Interviewer: How does a nanobody grip exposed strands and loops where greasy and aromatic side chains lie among charges and backbone groups that need partners? That is the problem posed by this PqqD family peptide modification chaperone from a Candidatus Aenigmatarchaeota archaeon.

The target: MLENKKPLLAKNLKIIEYVGILYATFDGERIWEIDRGTYAVMRMCDGKKTVKEIAKEIAEKIDSTVEDVLPTLERILTDLEKHKFITFL

The starting nanobody, numbered sequentially rather than by an antibody scheme: EVQLLESGGGLVQPGGSLRLSCAASGRTSSILKMAWFRQAPGKERELVSEIVGESRINYADSVKGRFTISRDNSKNTLYLQMNSLKPEDTAVYYCNATVLKGEEPVDYWGQGTLVTVSS

The two are predicted to dock like this:
Amino acid sequence: MLENKKPLLAKNLKIIEYVGILYATFDGERIWEIDRGTYAVMRMCDGKKTVKEIAKEIAEKIDSTVEDVLPTLERILTDLEKHKFITFL
Amino acid sequence: EVQLLESGGGLVQPGGSLRLSCAASGRTSSILKMAWFRQAPGKERELVSEIVGESRINYADSVKGRFTISRDNSKNTLYLQMNSLKPEDTAVYYCNATVLKGEEPVDYWGQGTLVTVSS
Repeated sequence: MLENKKPLLAKNLKIIEYVGILYATFDGERIWEIDRGTYAVMRMCDGKKTVKEIAKEIAEKIDSTVEDVLPTLERILTDLEKHKFITFL
Repeated sequence: EVQLLESGGGLVQPGGSLRLSCAASGRTSSILKMAWFRQAPGKERELVSEIVGESRINYADSVKGRFTISRDNSKNTLYLQMNSLKPEDTAVYYCNATVLKGEEPVDYWGQGTLVTVSS
């Protein structure tokens, strides 16, 4: 189950801010614009917290529940993993 | 190493319209911003309009409501639709792209295309 996995942000991924917009890139050859919400999730991907634990932290911040947060969080993490921005430990 | 090629300039009467195009080639997958600037004789180059990131669009006050910037990502082409043209719009119009090179933004410029608005 994805909720028990520990997402880890890729060590070689660079985050660049330009005129208030965030971009992810590995080598400057290709960039992806990322929104602030996605960036906040990426910053929590330390390889130590489970997806469920991350969902709990988010739910507490927005006065919601893990159950409400988890589907959206899993979709974000799946997209990040497809781009190789994270790996699941 | 982005190359920019403008086209679409010319002579037009006041109230007329022109559409400028800027074809981008090279390392277009790391473009942070594309923009149109213009420079009238004896004046400094000024921003006309820009697209920053995917969708943030800005216009100079002097062209709002008359000019429309757009981009066709499939062709890596930036457009400027210029309507209700005035003599004060007469200038050389330049395409600009800001491109990430390593971790540093670098500007590239086209050669310019002349727009003359006169009776």

Designer: Nothing here is measured; every structure and every effect on binding is a model's prediction.

Interviewer: What do the binder swaps Lys33Arg and Glu54Ser do?

Designer: Computed binding goes up, making this the running best. In CDR1, Arg33 rests against the target's Tyr18, which lysine only grazes. In CDR2, Ser54 keeps a backbone hydrogen bond to the target's Glu33 and replaces a like-charge encounter with another hydrogen bond. Either swap could be responsible.

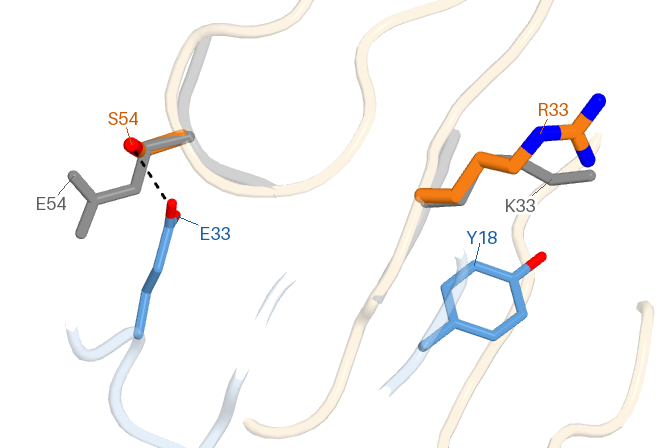
Lys33Arg and Glu54Ser by target Tyr18 and Glu33, with old side chains gray, new ones orange and target residues blue. Throughout, dashed lines are the polar contacts of just the one model drawn; the text counts only contacts that most of the models share.

Interviewer: And Ser30Asn with Ser54Ala?

Designer: The predicted effect is neutral, so the running best stays. Asn30 gains a hydrogen bond to the backbone of target Gly28, while Ala54 loses serine's side-chain bond to target Glu33. These may cancel, or both may matter little.

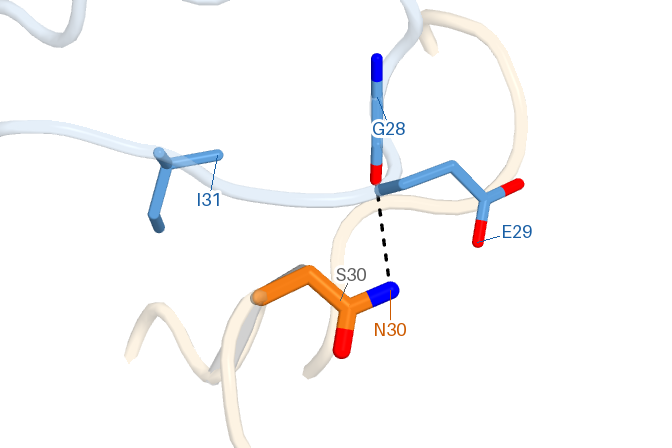
Ser30Asn by target Gly28, Glu29 and Ile31.

Interviewer: Ser30Asn with Arg56Lys?

Designer: Computed binding holds level, and neither is kept. Asn30 merely brushes the target this time. Lys56, also long and positive, reproduces arginine's hydrogen bond to the backbone of target Val19 and its packing on target Ile21.

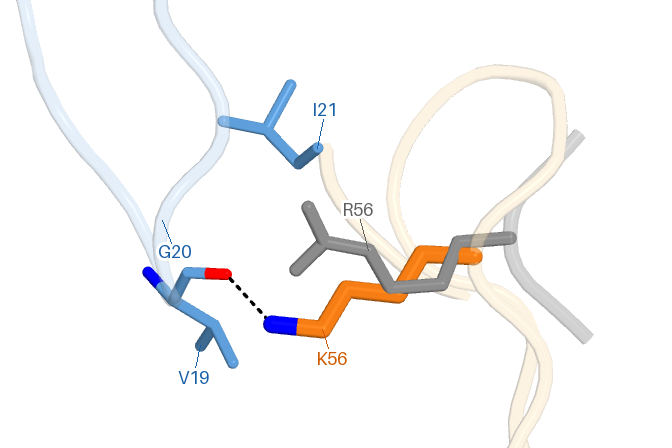
Arg56Lys by target Val19, Gly20 and Ile21.

Interviewer: What about Ile31Gln and Arg33Leu?

Designer: That variant is inferior by the score. Binder position 31 stays peripheral, and Leu33 still meets target Tyr18. The binder's Val52 leaves that ring for target Val19, but the contacts offer no clear explanation.

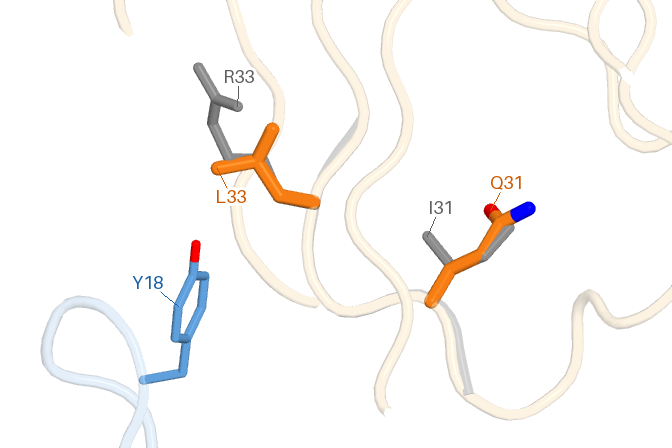
Ile31Gln and Arg33Leu, with target Tyr18.

Interviewer: Leu32Ser and Pro105His?

Designer: Computed binding goes down sharply, and no reliable pose emerges. In the running best, Leu32 nestles among target Tyr18, Tyr23 and Ile31, and Pro105 in CDR3 also leans on Tyr18. Serine is probably too small and polar for that patch, though histidine may share the blame.

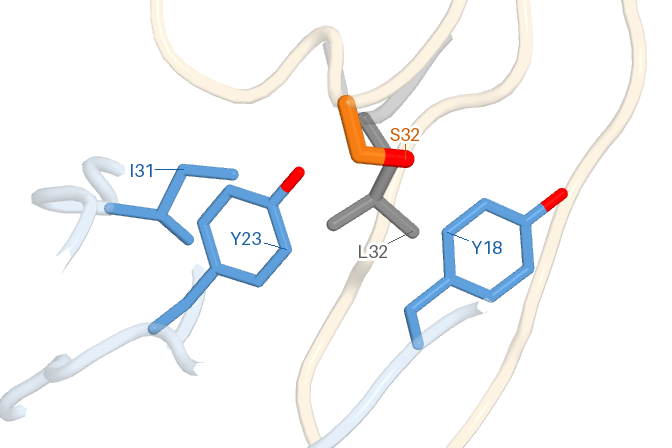
Leu32Ser by target Tyr18, Tyr23 and Ile31.

Interviewer: How do Glu103Phe and Asp107Glu fare in CDR3?

Designer: They are predicted to stabilize the complex and join the running best. Glu103's salt bridge to target Lys14 goes, but Phe103 lies against that lysine and the target stretch from Thr25 to Gly28. Broad burial plausibly outweighs an exposed ion pair. Position 107 has no lasting contact before or after, though its contribution isn't separated.

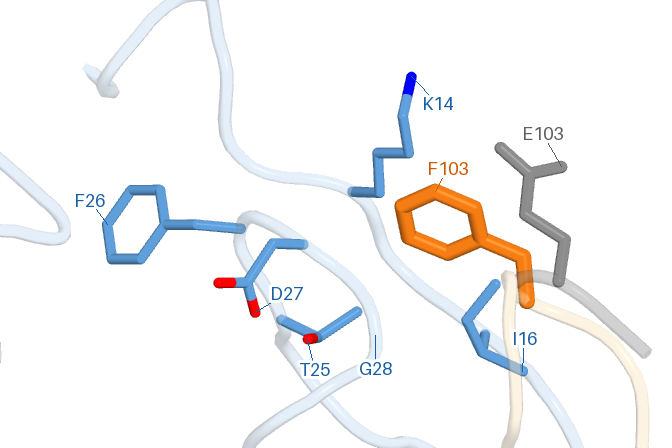
Glu103Phe by target Lys14, Ile16 and Thr25 through Gly28.

Interviewer: Leu32Phe with Phe103Gln?

Designer: This variant is much less likely to bind, by the model, which cannot place it confidently. A rigid ring may crowd the target tyrosines around binder position 32, while glutamine gives up the aromatic surface at 103.

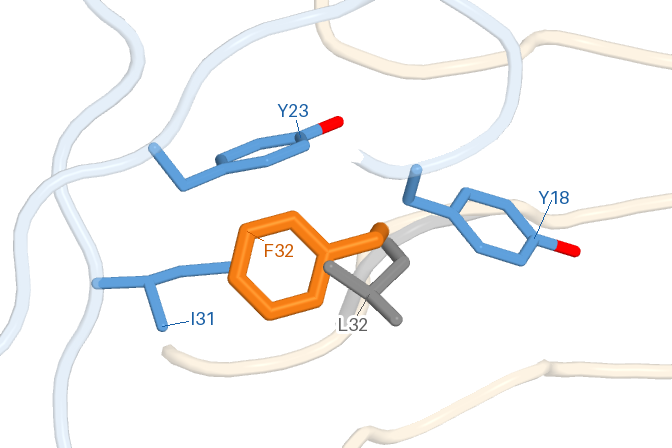
Leu32Phe laid onto the earlier pose, by target Tyr18, Tyr23 and Ile31.

Interviewer: Ser29Gln and Gly102Gln?

Designer: The predicted effect is positive, and both carry forward. Gln29 trades serine's hydrogen bond to the backbone of target Glu29 for one to that of target Ile31, and binder Ser30 picks up Glu29. Gln102, where glycine had no stable contact, bonds backbone to backbone with target Gly28, as Phe103 now does. CDR3 may be settling better against that loop.

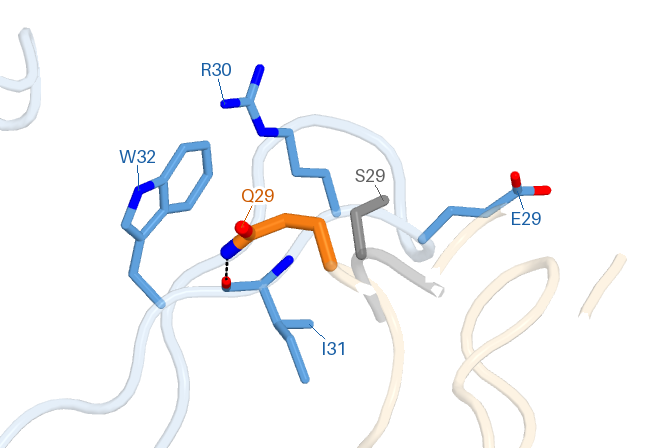
Ser29Gln by target Glu29, Arg30, Ile31 and Trp32.

Interviewer: What happens with Gly53Ile and Leu100Lys?

Designer: Computed binding goes down steeply, leaving no credible pose. Gly53's backbone normally hydrogen-bonds to target Tyr23, and Leu100 covers target Ile16, Gly28 and Ile31. The swaps may crowd the first spot and force a charge into the second.

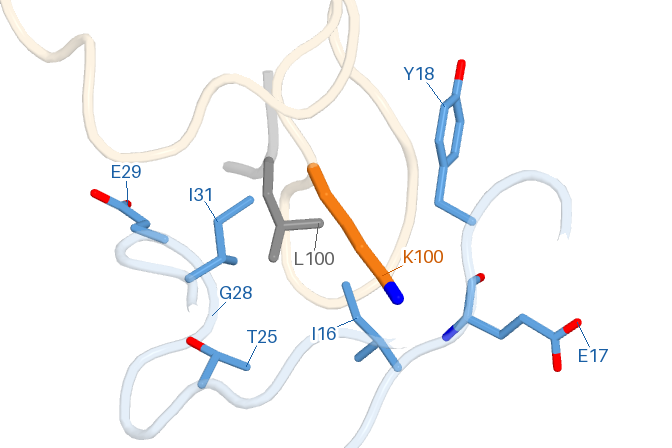
Leu100Lys laid onto the earlier pose, by target Ile16, Tyr18, Thr25 and Ile31.

Interviewer: And Gly53Asp with Leu100Lys?

Designer: It is far inferior by the score, again without a trustworthy pose. Both variants put lysine on a greasy patch and remove the glycine, so they cannot tell those causes apart.

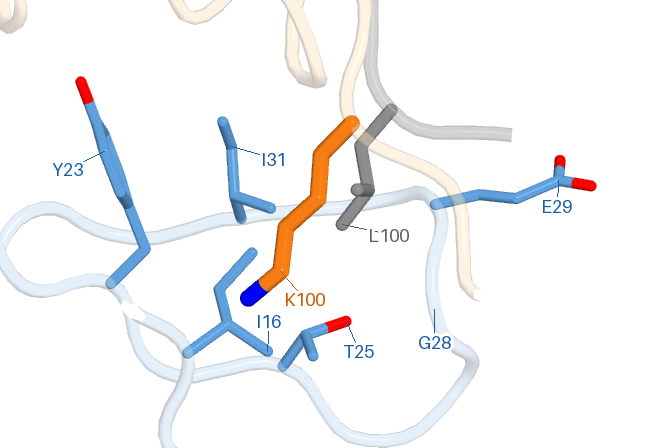
Leu100Lys laid onto the earlier pose, by target Ile16, Tyr23, Thr25 and Ile31.

Interviewer: Val52Tyr and Gly53Phe?

Designer: They are predicted to destabilize the complex severely, and its arrangement becomes uncertain. Compact Val52 fits against target Tyr18 and Ile21, so adjacent rings here probably demand too much room.

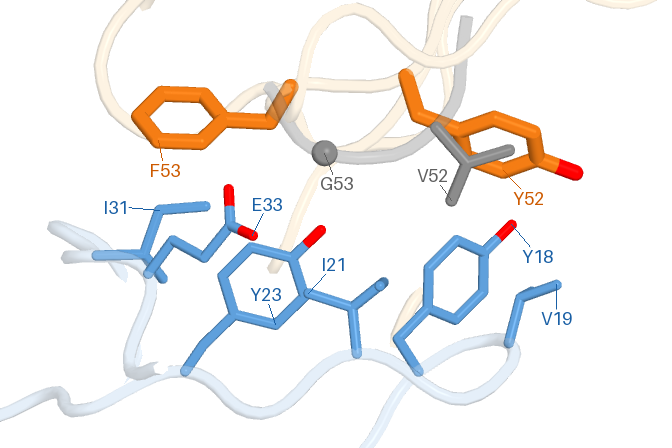
Val52Tyr and Gly53Phe by target Tyr18, Ile21 and Tyr23.

Interviewer: What about Gly53Ser and Pro105Ser?

Designer: The predicted effect is strongly negative. The binder shifts, and neither serine holds a contact. The hydrogen bonds from binder positions 32 and 53 to target Tyr23 vanish, as do Ser54's to target Glu33. Since Pro105 only skims target Tyr18 beforehand, I suspect position 53 needs glycine's tiny size or backbone freedom.

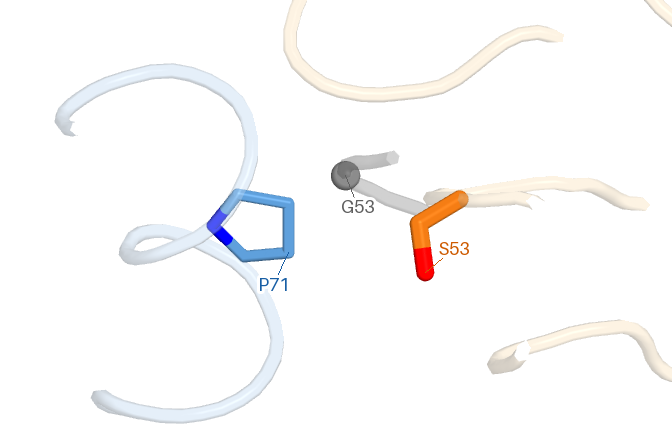
Gly53Ser with the old binder laid onto the new pose, and target Pro71.

Interviewer: Gly53Arg and Phe103Ile?

Designer: Computed binding goes far down, with no dependable pose. Arginine adds bulk where glycine approaches target Tyr23, and isoleucine removes the flat ring against target Lys14, Asp27 and Gly28. Either could be costly.

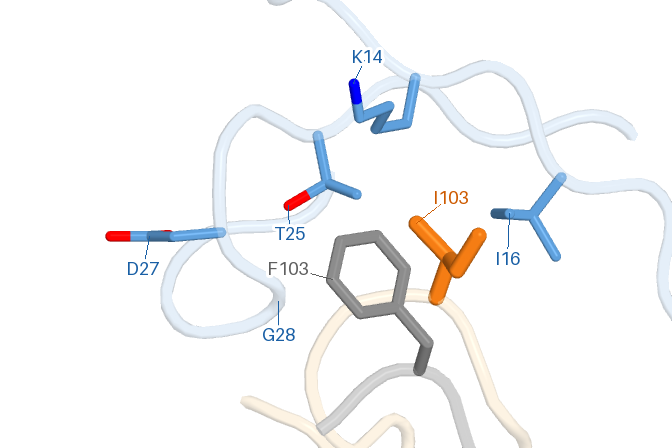
Phe103Ile by target Lys14, Thr25, Asp27 and Gly28.

Interviewer: Leu32Val with Phe103Val?

Designer: By the model, it is far less likely to bind, and no pose is convincing. Both positions stay hydrophobic but shrink, suggesting that reach and shape matter too.

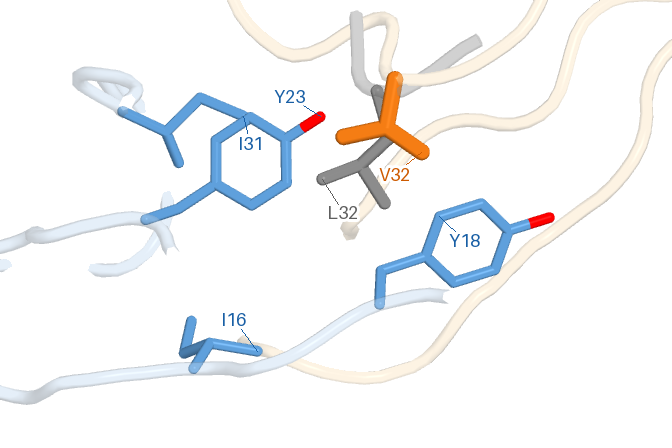
Leu32Val by target Ile16, Tyr18, Tyr23 and Ile31.

Interviewer: Leu100Phe and Phe103Tyr?

Designer: The pair is inferior by the score. Both residues touch the same target partners as their predecessors, including Ile16 for Phe100 and Lys14 for Tyr103, so the contacts don't explain the drop.

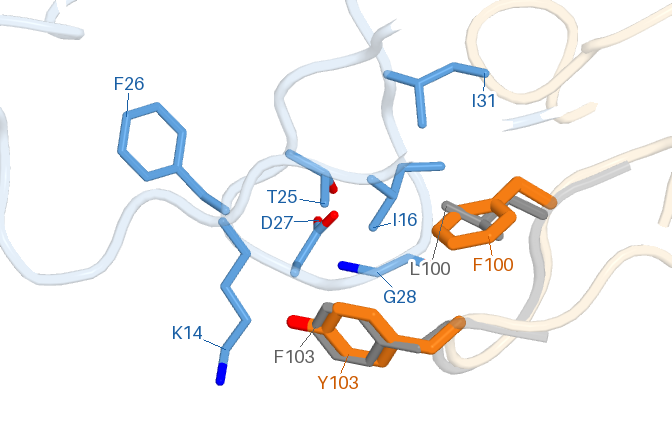
Leu100Phe and Phe103Tyr by target Lys14, Ile16, Gly28 and Ile31.

Interviewer: Arg27Tyr and Leu32Asp?

Designer: The predicted effect is heavily negative, and the binder finds no definite placement. Tyrosine cannot make Arg27's salt bridge to target Glu29, and aspartate brings a charge to the target's tyrosine patch, where shedding water would probably be expensive.

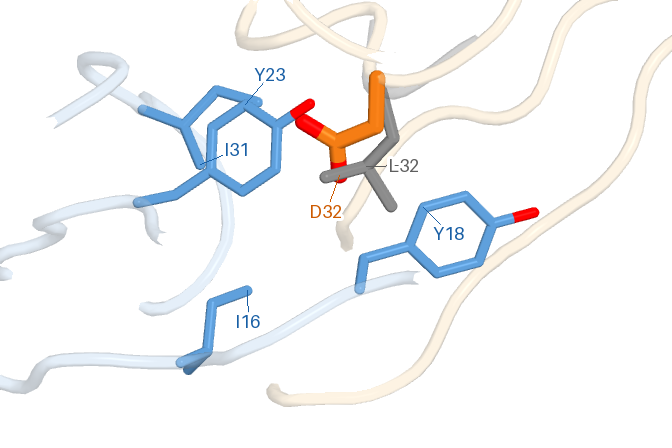
Leu32Asp laid onto the earlier pose, by target Tyr18, Tyr23 and Ile31.

Interviewer: Ser30Asp and Arg33Lys?

Designer: Computed binding goes down. Asp30 forms a salt bridge with target Arg30 and moves its hydrogen bond from the backbone of target Glu29 to that of Ile31, but binder Gln29 loses its hold on Arg30 and Ile31. Lys33 also scarcely reaches target Tyr18. The new ion pair apparently fails to cover the losses.

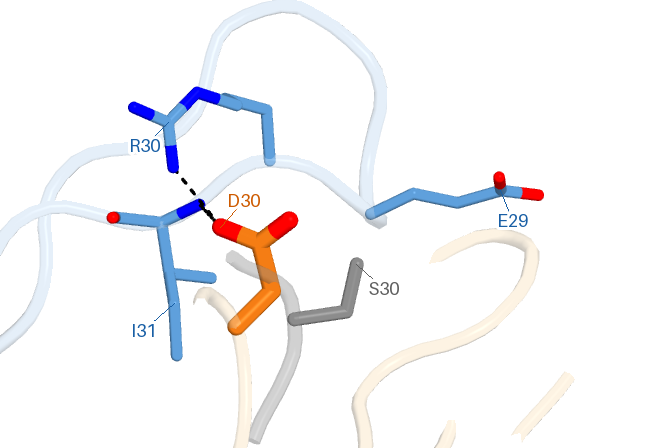
Ser30Asp by target Glu29, Arg30 and Ile31.

Interviewer: Ile31Tyr and Leu32Met?

Designer: This variant is superior by the score and becomes the running best. Tyr31, like isoleucine, hardly touches the target. Met32 lets go of target Ile31 but keeps target Tyr18 and Tyr23, including the backbone hydrogen bond. Binder Thr98 gains a hydrogen bond to Tyr18, Ser30 meets target Ile31 and Val52 meets target Val19, while Gln29 loses its contacts. Flexible methionine may let its neighbours settle, although it isn't tested alone.

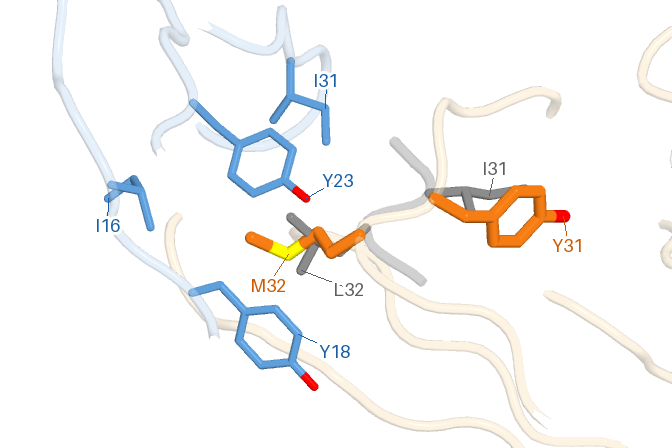
Ile31Tyr and Leu32Met by target Tyr18, Tyr23 and Ile31.

Interviewer: Ser54Lys and Thr98Pro?

Designer: They are predicted to destabilize the complex greatly. Lys54 keeps the backbone bond to target Glu33, but its side chain only lies against it, forming no salt bridge. Pro98 still touches target Tyr18 without threonine's hydrogen bond, and binder Leu100 loses target Thr25 and Ile31. Proline may be distorting CDR3.

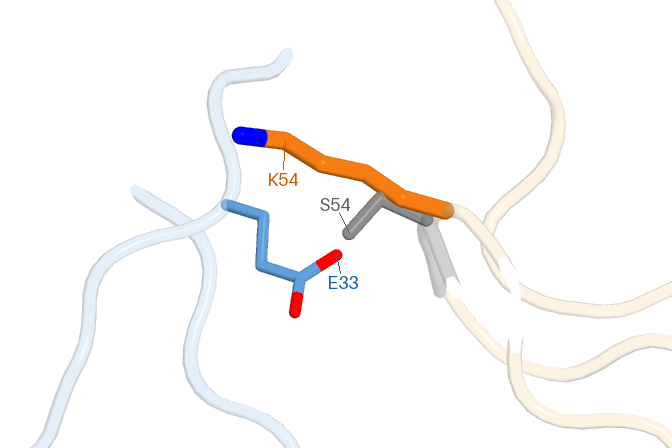
Ser54Lys by target Glu33.

Interviewer: Which design is best overall?

Designer: The one carrying Ser29Gln, Ile31Tyr, Leu32Met, Lys33Arg, Glu54Ser, Gly102Gln, Glu103Phe and Asp107Glu. It is far superior to the start by the score, with a confidently predicted interface.

Its sequence: EVQLLESGGGLVQPGGSLRLSCAASGRTQSYMRMAWFRQAPGKERELVSEIVGSSRINYADSVKGRFTISRDNSKNTLYLQMNSLKPEDTAVYYCNATVLKQFEPVEYWGQGTLVTVSS

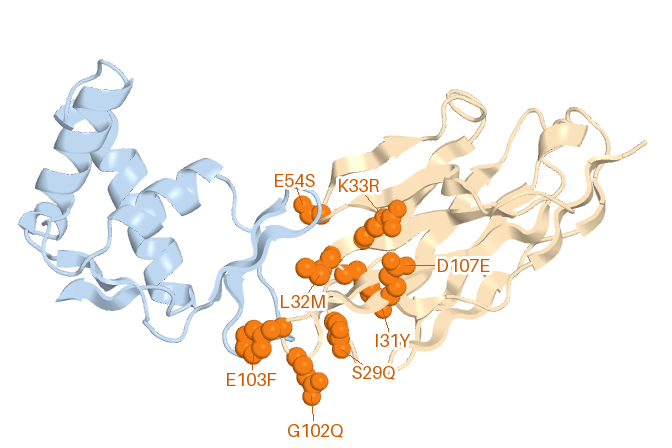
The final complex, target pale blue and binder pale orange, with side chains that differ from the start as orange spheres.

Interviewer: So what does this target want from a binder?

Designer: The predictions favor surrounding target Tyr18 and Tyr23 with methionine or leucine at binder position 32, supported by Arg33, Thr98 and Pro105. In CDR3 they favor Leu100 over target Ile16 and Ile31, and Phe103 against target Lys14 and the Gly28 loop, with backbone bonds from positions 102 and 103. In CDR2 they favor compact Val52, glycine at 53, a small neutral residue at 54 beside target Glu33, and arginine or lysine at 56. Binder Arg27 pairs with target Glu29 at the rim.

They disfavor any side chain tried at 53, charge or rings at 32 and 100, short residues at 32, losing the ring at 103, and proline at 98. All those swaps come in pairs, so the warnings are firmest where the pattern repeats, at binder positions 32 and 53.